# Designing a minibinder for a barstar family protein

How can a small protein grip a surface where exposed aromatic rings lie among charged side chains? The rings offer nonpolar area to cover, but covering them also risks taking water away from nearby aspartates and arginines, which then need other polar partners. This is the problem posed by a largely helical site on a barstar family protein from an uncultured Friedmanniella species.

Target sequence: MAGEEPGADGLTWLEPDQLGEALALWRAEHPEGTVLELRGERAADRSAFFDEAATAWSLPSWFGRNWDALYDALNDLSWLDRPACLLVVHRADRLLRDSPEQREVLLRVLADASRRWADNPGPGTFTTLLVTDGDTAGG

Starting binder: MSAESLAFRRLSREEKIAHLRRYYERRRGLGGYADDEADRRDLRRFRELVEAGLEDGSDEELDAFYDFLREFYPFHYRRLLAAVRRAA

A model of the two together, with the target as the first chain:
Amino acid sequence: MAGEEPGADGLTWLEPDQLGEALALWRAEHPEGTVLELRGERAADRSAFFDEAATAWSLPSWFGRNWDALYDALNDLSWLDRPACLLVVHRADRLLRDSPEQREVLLRVLADASRRWADNPGPGTFTTLLVTDGDTAGG
Amino acid sequence: MSAESLAFRRLSREEKIAHLRRYYERRRGLGGYADDEADRRDLRRFRELVEAGLEDGSDEELDAFYDFLREFYPFHYRRLLAAVRRAA
């Protein structure tokens, strides 16, 4: 899904100094939602990503470590027991930097999951904030 | 082997087929994000099994398909299983 507008797909790129306000607004809108976090510098390749996500998001032990299982998880969200979910990826410039094809797959999974929730009626939602490193992209 | 995988293996052939068909139809197809050749091969294999007819699969193929669906679509399947068990 490279080339699509990030905000239109539920993916929003932020500078680090924009995160505080974005979080505050999201939490005000979803007081019973949950925020998941991922440290991009800890997820430089496929294996590291799934290790970090499984721990940081408390994925069940039976989670299959593959992109289809991740998409299935994000379209369900039941292990979080909350209707709304925000994913914050810190230093997202570094996410899957050693596996650029995998990075494209992940971004597609995240965007497709957001679209699926947005297309369905109800309170459920899934969106992603991609917070830049700030110093590698120049801005 | 998971308790669910063992339980599936004990189902009659007719029950296995009905179970897989229900899961496949609720899943609305297979695949979309597989990123290595082994997974793509499995997706192709199981897509062909469904297209040819699950009735033509061996018990071993049906058992493998169940394990694949649980690995690749575990949340959707677990919701279906829980709903069926509550109704029973």

All structures here are computer models, and every effect on binding is calculated from them rather than measured. Each mutant is compared with the parent sequence, meaning the best design up to that point.

The binder starts with two contact regions. A loop carrying its Tyr33 and Asp35 lies around the target's Trp67, while its residues 71 to 79, spanning helices 4 and 5, cover the target's Trp62 and neighboring aspartates.

## The binder's loop and helices 4 and 5

What does Tyr33Trp/Ala34Ser/Phe72Asn do to the starting binder?

Prediction: A large loss of binding. In the parent, Tyr33 nestles among the target's Trp67, Asp68, Tyr71, Val105, Arg108 and Val109 and hydrogen-bonds to Asp112. The binder's Ala34 makes a backbone hydrogen bond to target Asp68, and its Phe72 rests against Asn66 and Asp68. The mutant cannot be placed reliably, and no one replacement can be blamed.

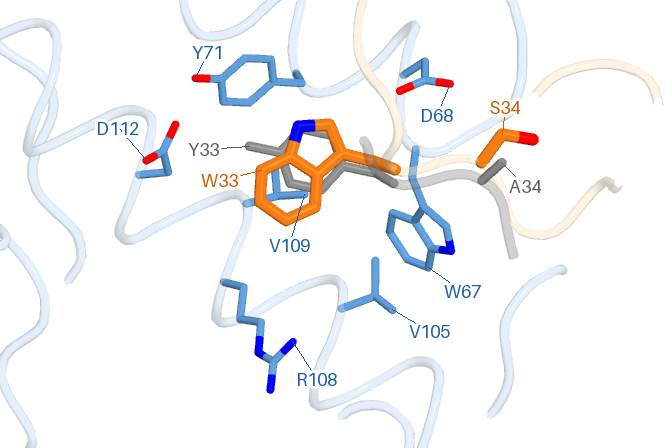
Tyr33Trp/Ala34Ser near target Trp67, Tyr71 and Asp112, with old side chains in gray, new ones in orange and target residues in blue. These views use one predicted model apiece and draw its polar contacts as dashes; some don't hold up in repeat predictions, and the text doesn't count them.

How does Arg78Leu fare in helix 5?

Prediction: It is expected to reduce affinity. The binder's Arg78 lies against the target's Trp62, and with leucine the model finds no convincing arrangement. Arginine's length and charge may suit an exposed tryptophan ring better than a short, branched hydrocarbon does.

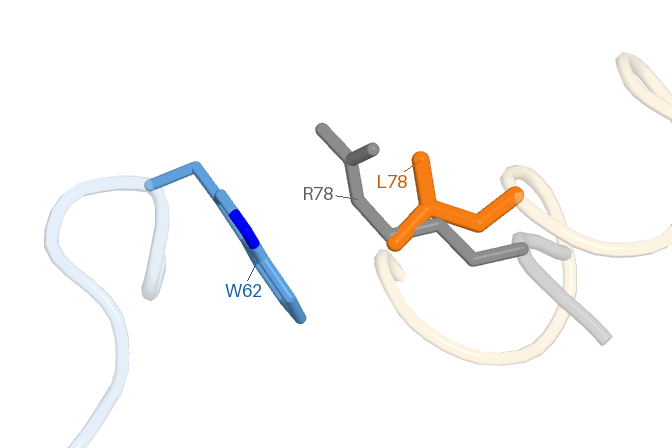
Arg78Leu beside target Trp62.

What about Tyr33Trp alone?

Prediction: This mutant is less likely to bind, by the model. Its position on the target is uncertain. Tryptophan is aromatic but bulkier than tyrosine and has no hydroxyl, so it plausibly fails to fit the same space while also reaching the target's Asp112.

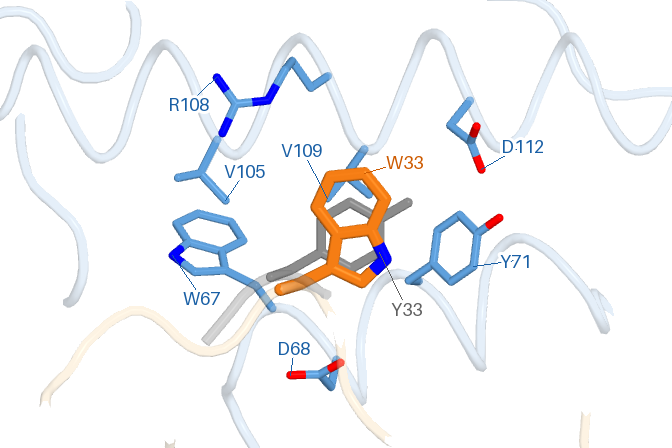
Tyr33Trp among target Trp67, Tyr71, Val105, Val109 and Asp112.

What follows from Val50Ala/His76Leu?

Prediction: A gain in binding, and this mutant becomes the parent sequence. Binder position 50, in helix 3, has no persistent target contact with either residue. Position 76 hydrogen-bonds to the target's Asp72 through its backbone, which leucine does just as histidine did. These unchanged contacts leave the gain unexplained.

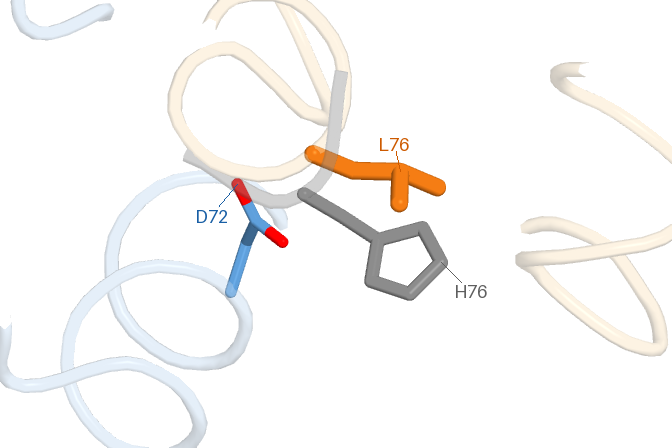
His76Leu beside target Asp72.

How does the binder respond to Glu71Lys/Arg78Ala?

Prediction: The pair is computed to be unfavorable. Lys71 keeps the backbone hydrogen bond to the target's Asn66, and Ala78 still touches Trp62. Elsewhere, the backbone bond between binder Phe72 and target Ala69 disappears, as does a potentially repulsive approach of binder Arg28 to target Arg116. The lost bond may matter, but either replacement could be responsible.

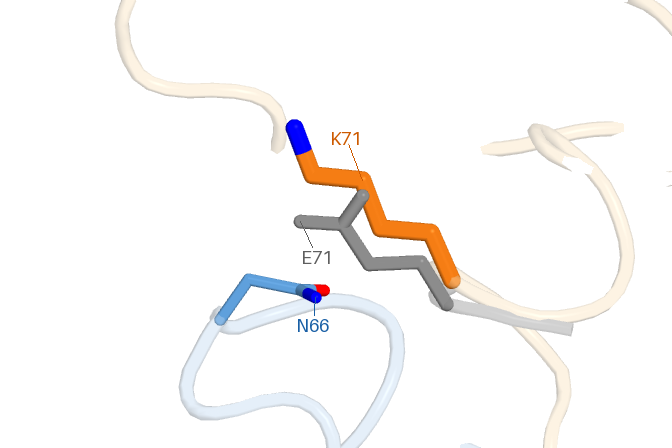
Glu71Lys beside target Asn66.

What happens with Tyr33Ile/Glu71Asn?

Prediction: Binding is predicted to be severely impaired. No dependable model of the complex emerges. Isoleucine lacks both the flat ring and the hydroxyl that Tyr33 presents to the target, a likelier cause than the change at binder position 71, which bonds through its backbone.

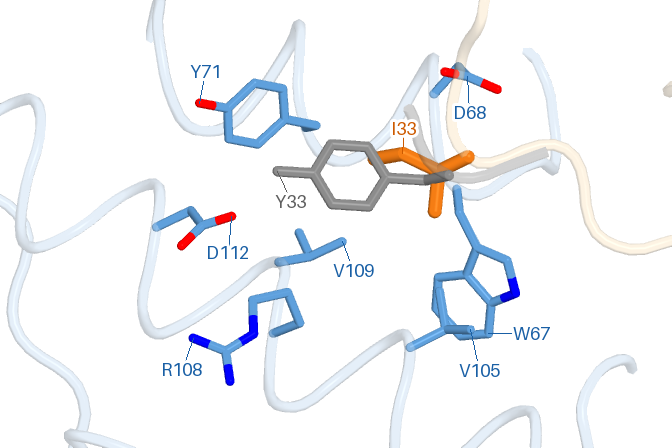
Tyr33Ile near target Trp67, Tyr71, Arg108 and Asp112.

## Helix 4 and its surroundings

Does Tyr66His, in the binder's helix 4, make a difference?

Prediction: It is expected to enhance affinity, and it joins the parent sequence. Neither tyrosine nor histidine makes lasting contact with the target here. An indirect effect on the binder's shape is possible, but the contacts offer no explanation.

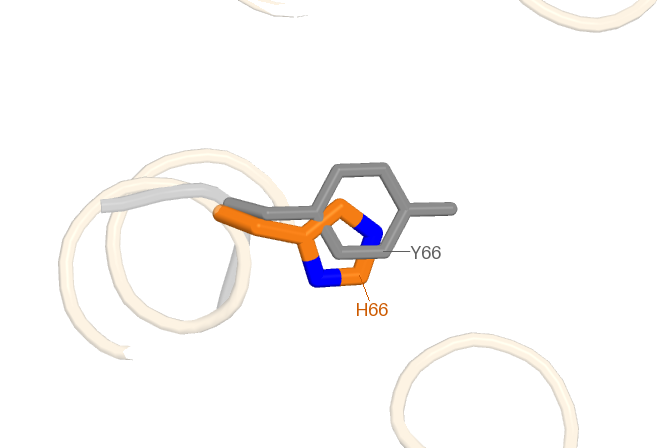
Tyr66His, with no target residue close enough to be drawn.

What is the effect of Arg28Phe/Phe72Met/Phe75Tyr?

Prediction: The mutant is far less likely to bind, by the model. Binder Arg28 has no stable contact in the parent, but Phe72 covers target Asn66 and Asp68, and Phe75 sits among Pro60, Trp62, Asp72, Ala73, Asp76 and Trp79. An added hydroxyl might crowd that pocket, though the mutant's placement is too uncertain to tell and the replacements cannot be separated.

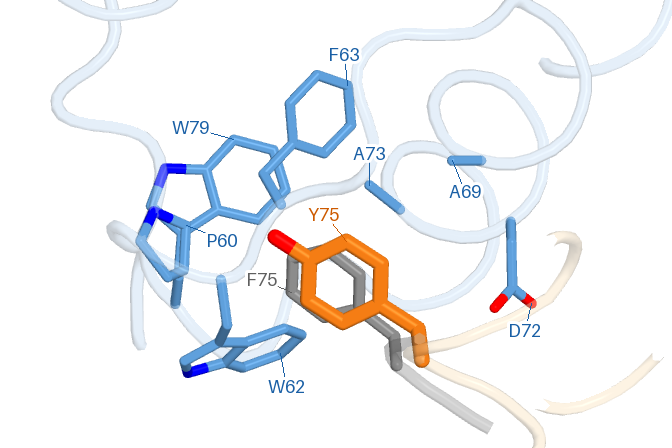
Phe75Tyr among target Pro60, Trp62, Phe63 and Trp79.

And Phe72Glu?

Prediction: A large loss of binding. The glutamate keeps the backbone bond to the target's Ala69 and still touches Asp68, but now sets one negative charge beside another. Binder Glu71 also loses its backbone bond to target Asn66. Repulsion from Asp68 is the likely cause.

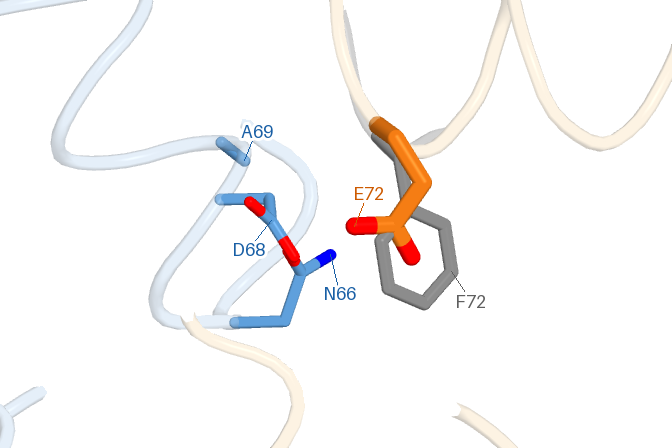
Phe72Glu near target Asn66, Asp68 and Ala69.

Where does Tyr23Phe/Gly32Pro/Phe72His lead?

Prediction: The combination is computed to be favorable, and all three replacements enter the parent sequence. His72 preserves phenylalanine's packing and backbone bond while adding hydrogen bonds to the target's Asn66 and Asp68. Binder position 23 stays out of steady contact, and position 32 only grazes target Asp68 and Arg108, before and after. Binder Ala34 loses its backbone bond to Asp68. A ring that can hydrogen-bond seems well suited to this polar patch, although histidine's share of the gain is not isolated.

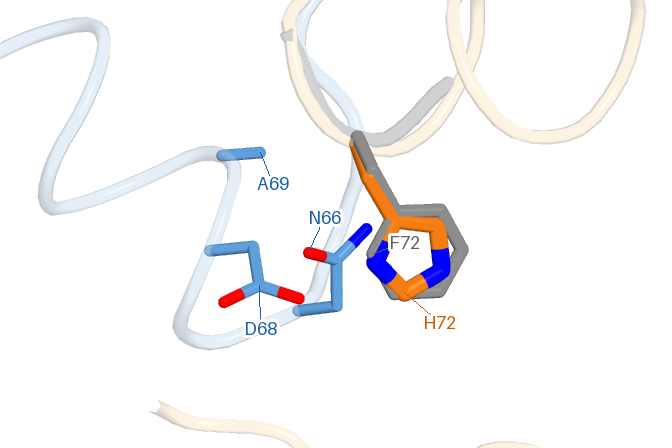
Phe72His near target Asn66, Asp68 and Ala69.

## The target's Trp62 patch

What does Phe75His do in helix 5?

Prediction: It is expected to reduce affinity sharply. Histidine gains a hydrogen bond to the target's Asp72, and binder Tyr73 picks up contact with Asp68, but position 75 no longer reaches the target's Pro60 or Trp79. The smaller, more polar ring apparently gives up hydrophobic packing worth more than the new bond.

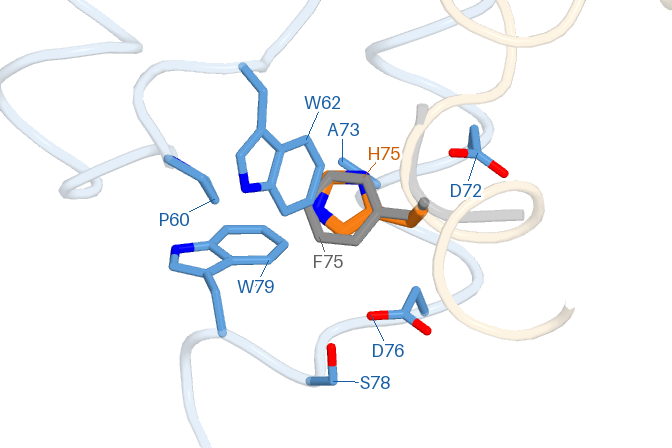
Phe75His near target Pro60, Trp62, Asp72 and Trp79.

How about Gly31Tyr/Pro32Trp/Pro74Ile?

Prediction: Together they are computed to be highly unfavorable. In the parent, loop residues 31 and 32 merely brush the target near Asp68, while Pro74 sits against target Trp62 and Ala69. The mutant has no trustworthy bound structure. Two large rings could distort the loop, or losing proline could alter the start of helix 5.

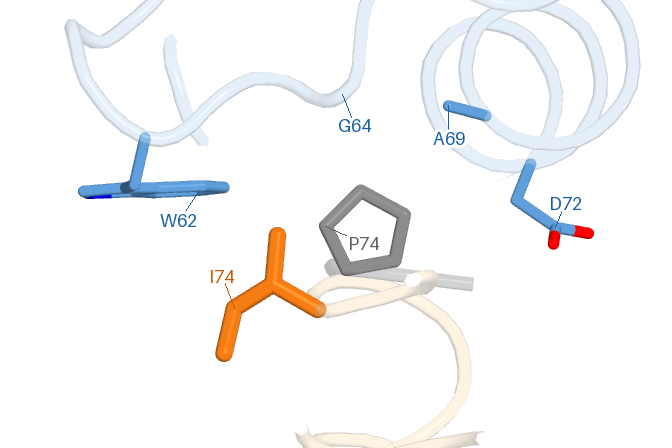
Pro74Ile near target Trp62, Gly64, Ala69 and Asp72.

## The binder's loop at the target's Trp67

What comes of Ala34Val?

Prediction: Binding is essentially unchanged, and the parent keeps alanine. Both residues make only glancing contact with the target's Asp68, so the extra methyl groups appear to find little to cover. A new contact between binder Tyr73 and Asp68 brings no evident benefit.

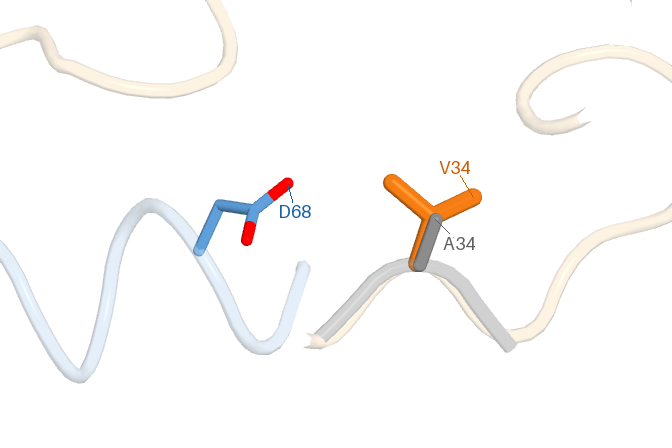
Ala34Val beside target Asp68.

How does Tyr33Ile/Asp35Gln/Arg78Leu compare with the parent?

Prediction: A large loss of binding. Ile33 retains a backbone bond to the target's Asp68, but packs only against Tyr71 and cannot bond to Asp112. Gln35 still touches target Trp67, yet loses aspartate's salt bridge to Arg46 and its hydrogen bonds to Trp67 and Gln102. Leu78 remains against Trp62. The depleted loop contacts are a plausible cause, though Arg78Leu is also unfavorable on its own.

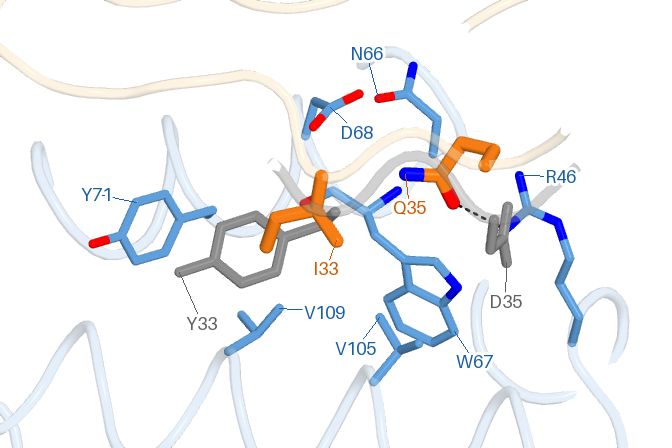
Tyr33Ile/Asp35Gln near target Arg46, Trp67 and Tyr71.

What is the outcome of Tyr33His/His72Gln?

Prediction: This pair is predicted to impair binding greatly. The model cannot settle on a complex. Histidine is shorter than the tyrosine that reaches the target's Asp112, and glutamine lacks the ring that lies against Asn66 and Asp68, so both contact regions may suffer.

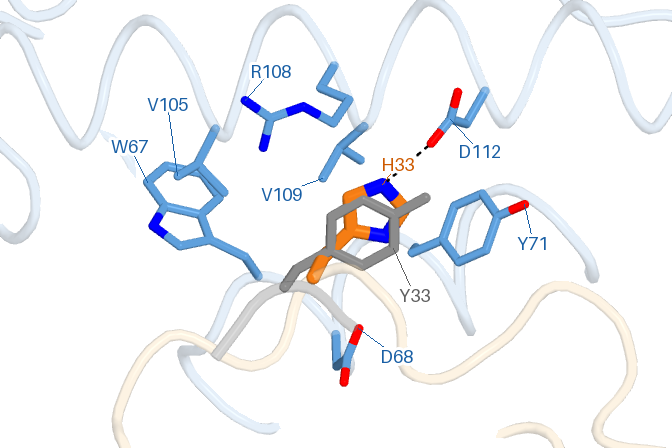
Tyr33His near target Trp67, Tyr71, Val109 and Asp112.

What does Tyr33His/Asp35Leu bring?

Prediction: The mutant is less likely to bind, by the model. His33 only skims the target's Asp68. Leu35 packs against target Trp67 and Val105 and makes a backbone bond to Asp68, but gives up aspartate's side-chain bonds. Binder Asp36 takes over the salt bridge to Arg46, while binder Asp39 comes close to the like-charged Asp68 and binder Tyr73 leaves target Asp72. The rearranged interface seems to compensate only in part.

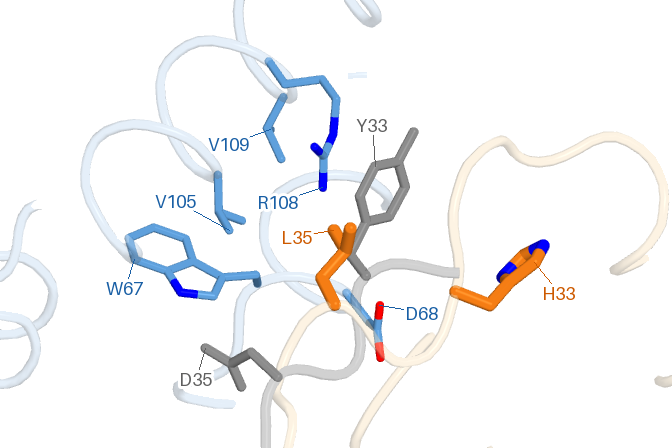
Tyr33His/Asp35Leu near target Trp67, Asp68 and Val105, with the old binder laid onto the new pose.

## The whole interface

The best design carries Tyr23Phe/Gly32Pro/Val50Ala/Tyr66His/Phe72His/His76Leu. It is predicted to bind far better than the starting binder, and its interface is modelled with confidence.

Final binder: MSAESLAFRRLSREEKIAHLRRFYERRRGLGPYADDEADRRDLRRFRELAEAGLEDGSDEELDAFHDFLREHYPFLYRRLLAAVRRAA

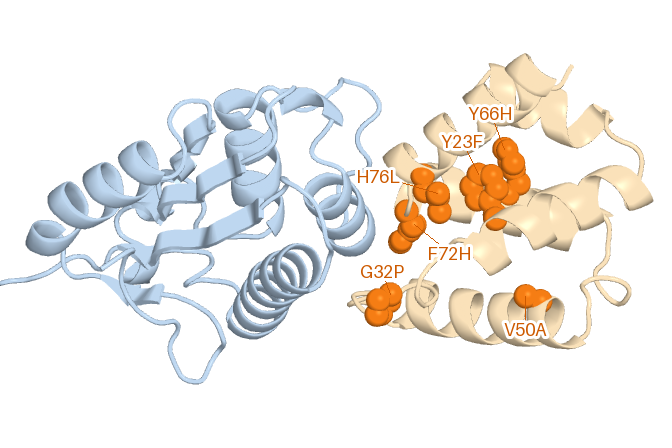
The final complex, with the target in pale blue, the binder in pale orange and side chains that differ from the start as orange spheres.

What does this target want from a binder?

The predictions favor two aromatic anchors. Binder Tyr33 covers the target's surface from Trp67 to Val109 and hydrogen-bonds to Asp112, while binder Phe75 supplies a nonpolar ring that reaches Pro60, Trp62 and Trp79. Around them, the models support an acidic residue at binder position 35 facing target Arg46, and a hydrogen-bonding ring, histidine, at position 72 facing Asn66 and Asp68, though evidence for both comes from combined replacements.

The binder's Pro74 and Arg78 flank the target's Trp62, and its Arg79 pairs with Asp76, a salt bridge never tested by replacement. Binder positions 71 and 76 bond through their backbones, and position 34 accepts alanine or valine.

The predictions argue against a negative charge at binder position 72, a smaller polar ring at 75, trading Arg78 for leucine, and exchanging Tyr33 for a larger ring, a smaller ring or a branched aliphatic side chain.